The target was an archaeal 4-vinyl reductase 4VR domain-containing protein, possibly a single domain of it: MLSTFLKKLLFVRQFFMTDGKIEILGKRQVMLPQEIVSDLERVSPKTEYKFLKKIFMESVKDYAKKIGSGEEGMFKNVTDIFETFGLGRMEVVNNDNKKKTCIIRVYDCPLVKEIGKSQILTAAMSGMFSFLFNKDVDAKQLASKQEFDYYEFVIK

The starting design was a 94-residue minibinder: SLKEKYIKLVFNMDDDDFEDAADIFAEVMDEQIAAGKIDEEEVLENGGALGFLAKEGDDEELVEKQKSVIRKAIKKAEARGNTRLANQLRSLLQ

In silico complex, binder last:
Amino acid sequence: MLSTFLKKLLFVRQFFMTDGKIEILGKRQVMLPQEIVSDLERVSPKTEYKFLKKIFMESVKDYAKKIGSGEEGMFKNVTDIFETFGLGRMEVVNNDNKKKTCIIRVYDCPLVKEIGKSQILTAAMSGMFSFLFNKDVDAKQLASKQEFDYYEFVIK
Amino acid sequence: SLKEKYIKLVFNMDDDDFEDAADIFAEVMDEQIAAGKIDEEEVLENGGALGFLAKEGDDEELVEKQKSVIRKAIKKAEARGNTRLANQLRSLLQ
Repeated sequence: MLSTFLKKLLFVRQFFMTDGKIEILGKRQVMLPQEIVSDLERVSPKTEYKFLKKIFMESVKDYAKKIGSGEEGMFKNVTDIFETFGLGRMEVVNNDNKKKTCIIRVYDCPLVKEIGKSQILTAAMSGMFSFLFNKDVDAKQLASKQEFDYYEFVIK
Repeated sequence: SLKEKYIKLVFNMDDDDFEDAADIFAEVMDEQIAAGKIDEEEVLENGGALGFLAKEGDDEELVEKQKSVIRKAIKKAEARGNTRLANQLRSLLQ
């Protein structure tokens, strides 16, 4: 039920909620209902994709440093990290380490499910995989198929 | 620091070794509390038995309590036949 990554966070007291603080690996968190994030994305001025991508990449880099992992080590944890942050379930498909490309399937992401796409999620994946591949890559959502209960992204 | 080493070790453990380690540390902490060697209030303030080793501090008494817990965990890992985990835990002690 709990991912091993989440179990490890709890085991080493690197996820805690006390005195009005929520912290994960030394980074302060704010817990909000998902509709605040998705509704702001829908109705607010355009979010800066490149800025968000950089923030997400730096955050993953900081987490990797704190747990003593390189890009390869973090790659083994990427789906668990994605789930731990409540973004849904991630499946990495067709990973090509030489070309630094892969296909990602996302299940049950609240940010995508409500409006069909999310620039915040796309920037998060772009930043995350730019760290993991050690190469500047971008996520792009593929056209959805009604018979599938997931959204599909290409990373390159 | 011992805290940083402990965090890095746990996140780089094989999943099966982590499950063994979690069981072992729970046993050791329960034994230490029952023996009066670790104060129950101190454990609660650090988020229970699991947080004790992640507590940061320069206090020599705290560090020795943490090392004592690690030494007992090593013995339990050996008793279970998990030599790989025992060696990983030894690395925390240098």

The site comprised a target helix bearing Lys7, Lys8, Phe11 and Val12, the loop following it, and a second segment around Ile67. All structures and binding effects described here were predicted by computation, with no experimental measurement. Each candidate carried replacements in the current lead, initially the starting binder.

The first candidate changed Val10 to Gly and Leu50 to Phe. Val10 had contacted target Lys8, Phe11 and Val12, and Leu50 had rested against target Phe11. Predicted affinity was lower, and the binder could not be placed reliably. Glycine may have removed useful nonpolar surface and loosened the first helix.

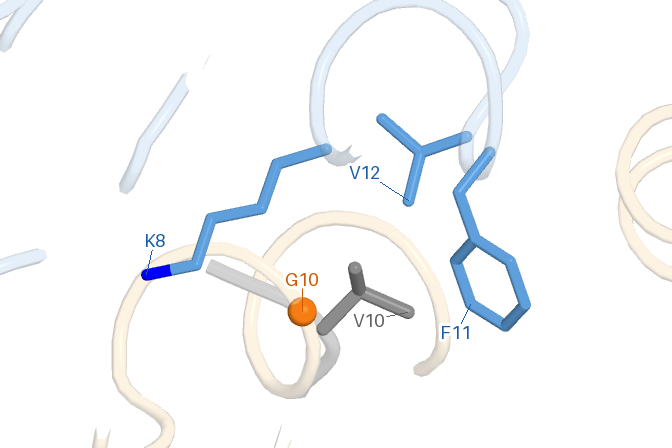
Val10 to Gly, with the old side chain in gray, the new residue in orange, and target Lys8, Phe11 and Val12 in blue. Here and below, any dashes link polar atoms that lie close in one sampled model; the description keeps to bonds found in a majority of the models.

The next combined Val10 to Trp, Asn12 to Leu, Phe18 to Asp and Ala22 to Tyr. Asn12 had hydrogen-bonded to the target Ile67 backbone, while the others bordered target Phe11. Computed binding went down, leaving no dependable arrangement. Crowding, a lost hydrogen bond or a partly buried charge could each have contributed.

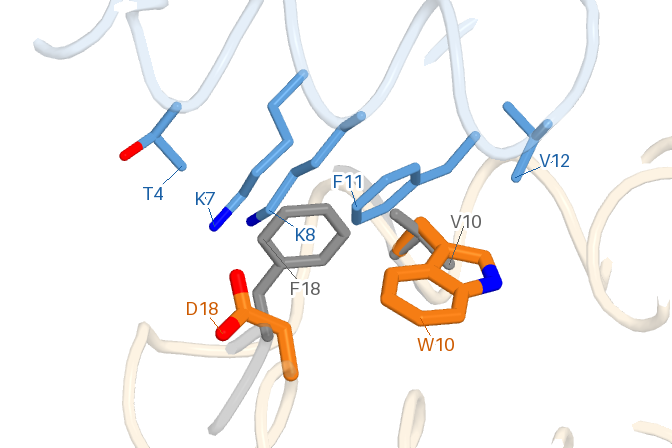
Val10 to Trp and Phe18 to Asp, near target Lys7, Lys8, Phe11 and Val12.

Phe18 to Leu was paired with Glu19 to Trp. Phe18 had lain against target Lys7, Lys8 and Phe11, and Glu19 had formed a salt bridge with that Lys7. The modelled interaction got weaker and its geometry uncertain, perhaps because both the ring and the charge pair were removed.

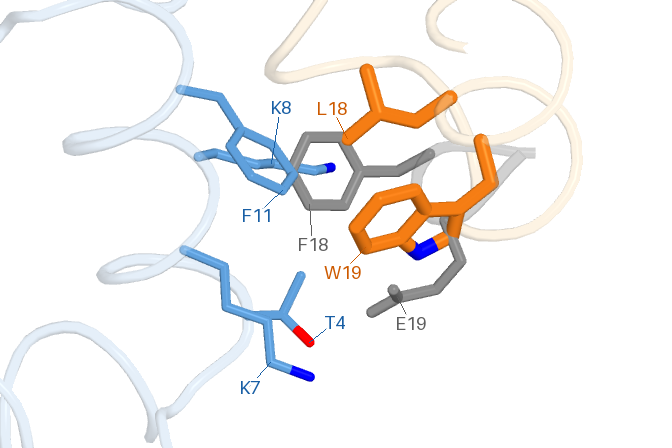
Phe18 to Leu and Glu19 to Trp, beside target Thr4, Lys7, Lys8 and Phe11.

In the binder's first helix, Tyr6 to Trp and Lys8 to Leu altered residues touching target Phe11 and Val12, and target Ile67 and Gly68, respectively. Predicted affinity was essentially unchanged, and neither replacement was kept. Trp6 retained target Val12 and Leu8 retained target Ile67, while binder Ala22 and Phe25 lost target Phe11, suggesting some tolerance in these contacts.

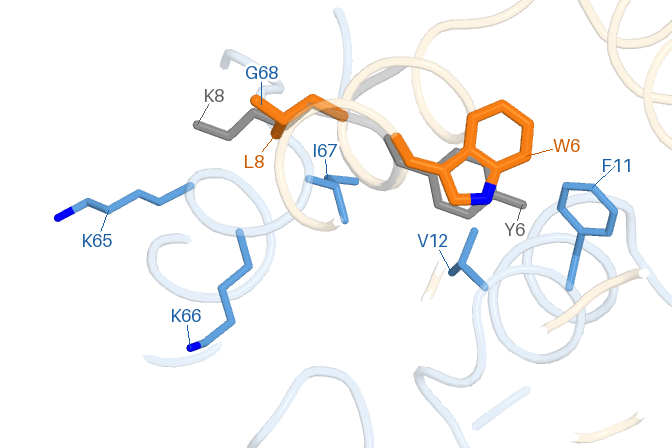
Lys8 to Leu and Tyr6 to Trp, with target Phe11, Val12, Ile67 and Gly68.

In the second helix, Asp15 to Arg accompanied Phe18 to Trp. Asp15 had touched target Thr4, beside the lysines contacted by Phe18. Computed binding fell, and no trustworthy contacts emerged. Arginine may have been repelled by those lysines, or tryptophan may have fitted poorly.

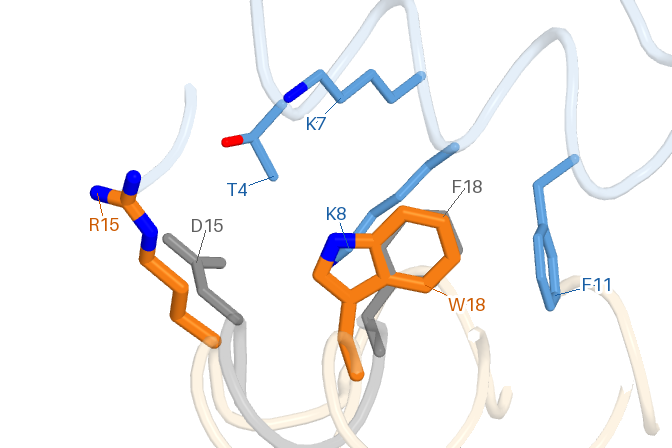
Phe18 to Trp and Asp15 to Arg, facing target Thr4, Lys7, Lys8 and Phe11.

Another candidate changed binder Lys8 to Tyr, next to target Ile67 and Gly68, and Phe18 to Leu, against the target's Lys7 to Phe11 stretch. The result was a weaker modelled interaction without a well-defined placement. The recurrence of Leu18 pointed toward the missing ring, although that replacement was never tested alone.

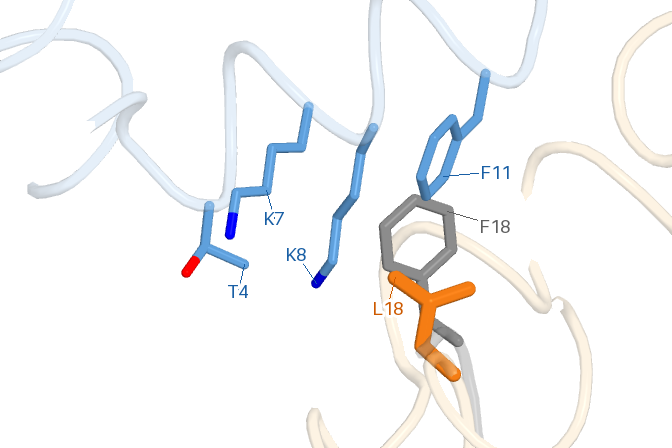
Phe18 to Leu, among target Thr4, Lys7, Lys8 and Phe11.

Binder Phe11 to Leu came with Ala54 to Trp. The phenylalanine had nestled among target Phe5, Lys8, Leu9, Val12 and Ile67, and Ala54 had met target Val12 and Arg13. Predicted affinity was higher, and this candidate became the current lead. Leu11 kept those neighbours except Phe5, while Trp54 added contact with target Phe11 and a hydrogen bond to its backbone. Binder Asp15 also gained a salt bridge to target Lys76. These gains may have outweighed the losses, which included the backbone hydrogen bond from Val10 to target Lys8.

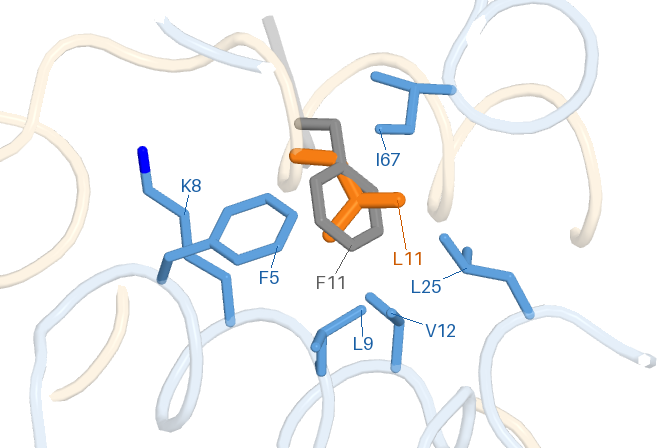
Binder Phe11 to Leu, surrounded by target Phe5, Lys8, Leu9, Val12, Leu25 and Ile67.

Glu19 to Gln and Ala22 to Phe followed, replacing the salt-bridge partner of target Lys7 and a residue that only grazed target Phe11. Computed binding held about level, so the current lead stayed. Gln19 scarcely reached the lysine, and Phe22 engaged target Phe11 as Trp54 ceased packing there, so gains and losses may have cancelled.

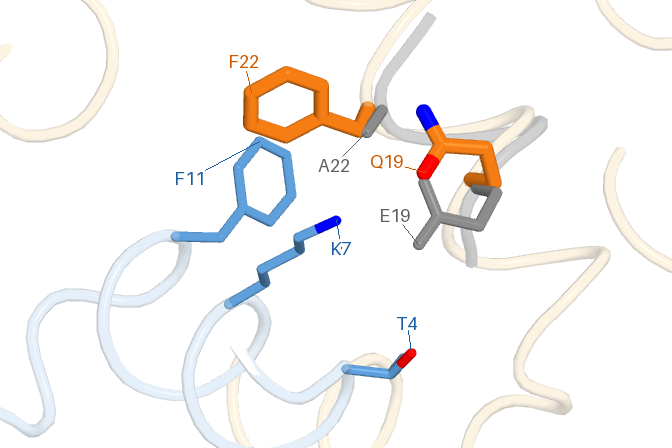
Glu19 to Gln and Ala22 to Phe, opposite target Thr4, Lys7 and Phe11.

Binder Lys8 to Glu and Asp14 to Phe involved residues making only glancing contact, with target Lys65 through Gly68 and target Lys8, respectively. Little changed in predicted affinity, and the pair was set aside. Glu8 met target Gly68 and Phe14 remained peripheral, consistent with neither position contributing much.

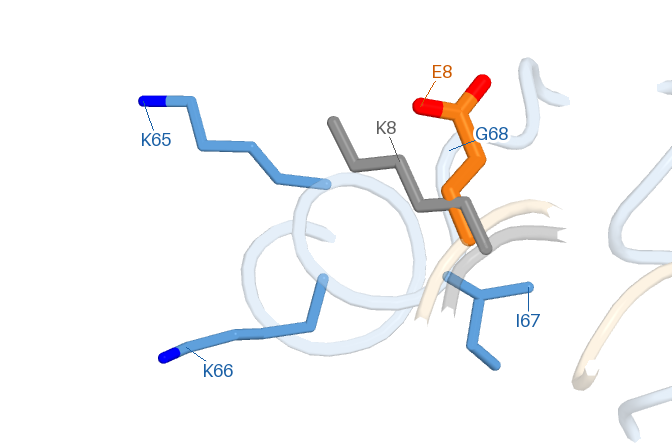
Binder Lys8 to Glu, alongside target Lys65, Lys66, Ile67 and Gly68.

The next candidate carried Val10 to Tyr, Asn12 to Phe, Phe25 to Leu and Asn46 to Asp. Val10 and Phe25 had flanked target Phe11, Asn12 had hydrogen-bonded to target Ile67 and Asn77, and Asn46 had brushed target Arg13. The modelled interaction got far weaker, and the binder's position was unresolved. Bulky rings at positions 10 and 12 plausibly crowded the interface, and Phe12 could not supply the amide's hydrogen bonds.

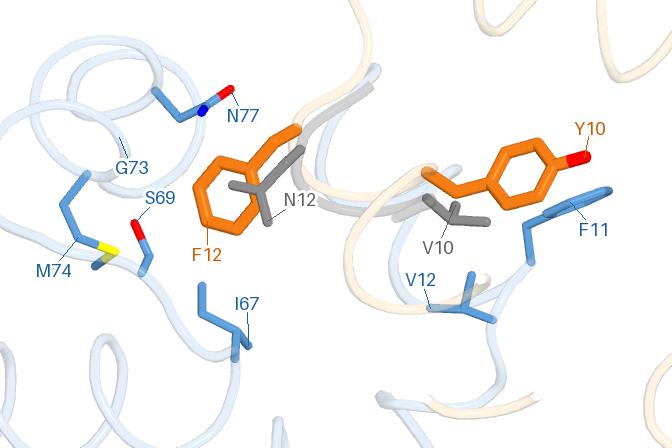
Asn12 to Phe and Val10 to Tyr, near target Phe11, Val12, Ile67, Ser69 and Asn77.

Phe18 to Gln was combined with Ala22 to Leu. Phe18 had spanned target Thr4, Lys7, Lys8 and Phe11, whereas Ala22 hardly reached that Phe11. Computed binding dropped sharply, with no reliable geometry to inspect. Polar glutamine was probably a poor substitute for a ring lying against aromatic and lysine carbon atoms.

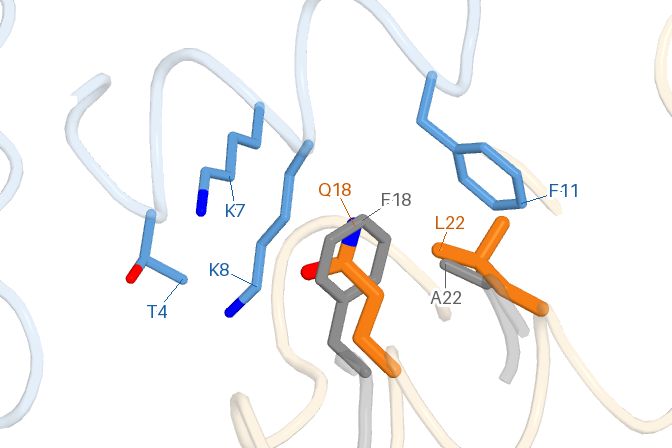
Phe18 to Gln and Ala22 to Leu, with target Thr4, Lys7, Lys8 and Phe11.

Leu50 to Gly and Ser68 to Ala were introduced together. Leu50 had leaned on target Phe11, while Ser68 had no persistent target partner. The modelled interaction got stronger, and both replacements entered the current lead. Gly50 made only marginal contact, Ala68 made no steady one, and Val10 and Trp54 lost packing with target Phe11. The contacts did not explain the gain.

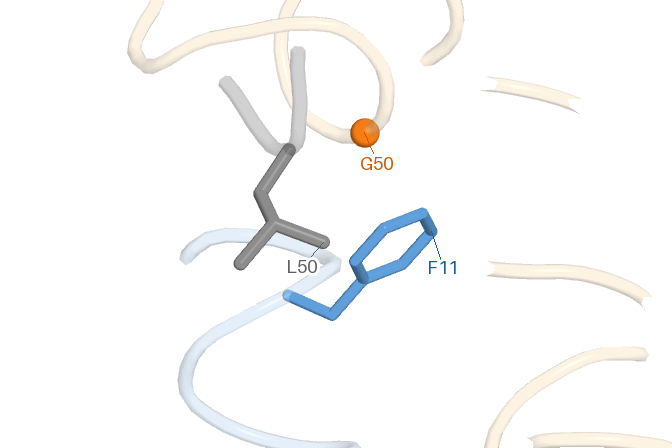
Leu50 to Gly, beside target Phe11.

Met13 to Trp, Phe18 to Ile, Phe25 to Trp and Glu45 to Lys came next. The Met13 backbone had hydrogen-bonded to target Lys8, both phenylalanines had contacted target Phe11, and Glu45 had skimmed target Arg13. Predicted affinity was much lower. Trp13 kept the hydrogen bond and both tryptophans touched target Phe11, but Ile18 lacked its predecessor's contact with target Lys7. Loss of Phe18 was again a plausible, though unisolated, cause.

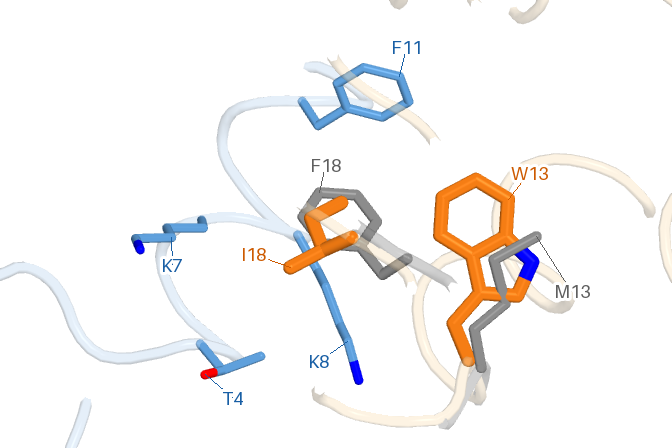
Phe18 to Ile and Met13 to Trp, against target Thr4, Lys7, Lys8 and Phe11.

Another candidate combined Gln32 to Ala, Gly50 to Met, Trp54 to Ala and Ala68 to Ser. Of the old residues, only Trp54 had substantial target contact, with Arg13. Computed binding went down. Met50 reached target Phe11 and Ala54 met target Val12 and Arg13, but binder Phe25 lost target Phe11. Restoring bulk at position 50 or serine at 68 may have undone the earlier gain.

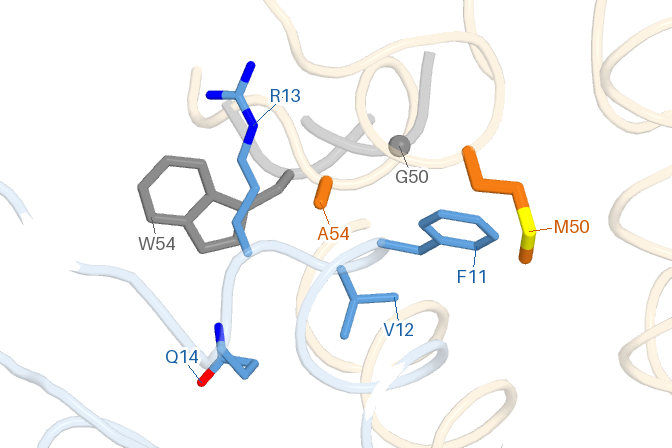
Trp54 to Ala and Gly50 to Met, near target Phe11, Val12, Arg13 and Gln14.

Leu11 to Phe was then joined by Phe52 to Tyr, Trp54 to Ala and Glu60 to Pro. Leu11 had touched target Lys8, Leu9 and Ile67, and Trp54 target Arg13, while Phe52 and Glu60 lacked steady target contacts. Predicted affinity was higher, making this the current lead. Binder Phe11 regained target Phe5, Ala54 met target Val12, and Val10 recovered its backbone hydrogen bond to target Lys8. Fuller packing may have helped, but positions 11 and 54 merely reversed an earlier favorable pair, so Tyr52, Pro60 or the altered background probably mattered.

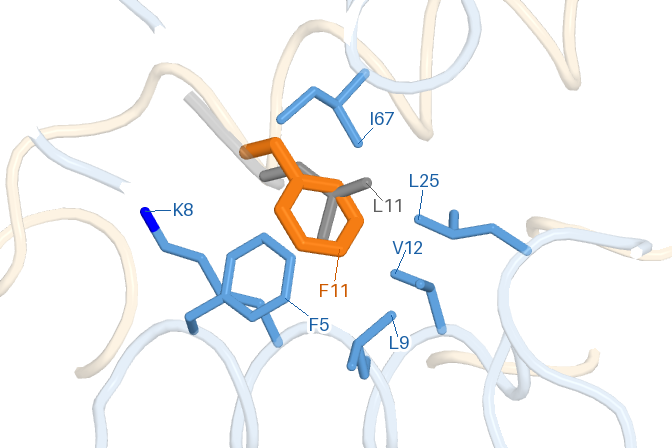
Leu11 to Phe, among target Phe5, Lys8, Leu9, Val12, Leu25 and Ile67.

That candidate was the best overall, with far higher predicted affinity than the start: SLKEKYIKLVFNMDDDDFEDAADIFAEVMDEQIAAGKIDEEEVLENGGAGGYLAKEGDDPELVEKQKAVIRKAIKKAEARGNTRLANQLRSLLQ

Its net replacements were Leu50 to Gly, Phe52 to Tyr, Glu60 to Pro and Ser68 to Ala. None steadily contacted the target, suggesting indirect effects on binder shape. The confidently modelled interface included a backbone-to-backbone hydrogen bond, absent at the start, between binder Gly51 and target Phe11.

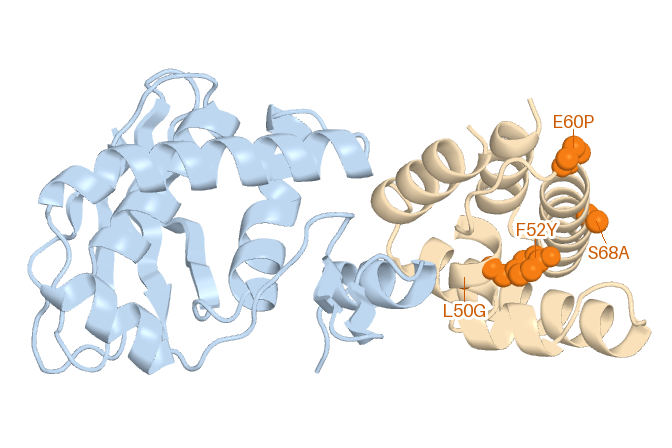
The final complex, with the target in pale blue, the binder in pale orange, and side chains differing from the start as orange spheres.

Overall, the predictions favored binder Phe18 against target Lys7, Lys8 and Phe11, and phenylalanine or leucine at binder position 11 between target Leu9 and Ile67. They also favored keeping compact Val10, hydrogen-bonding Asn12 and aromatic Phe25, with glycine at position 50 where the backbones approached. Binder positions 6 and 14 appeared tolerant, and the Glu19 salt bridge seemed dispensable alongside Phe22. Although replacements were always tested in groups, the predictions argued against glycine or large rings at position 10, hydrophobic residues at 12 and, most consistently, replacing Phe18.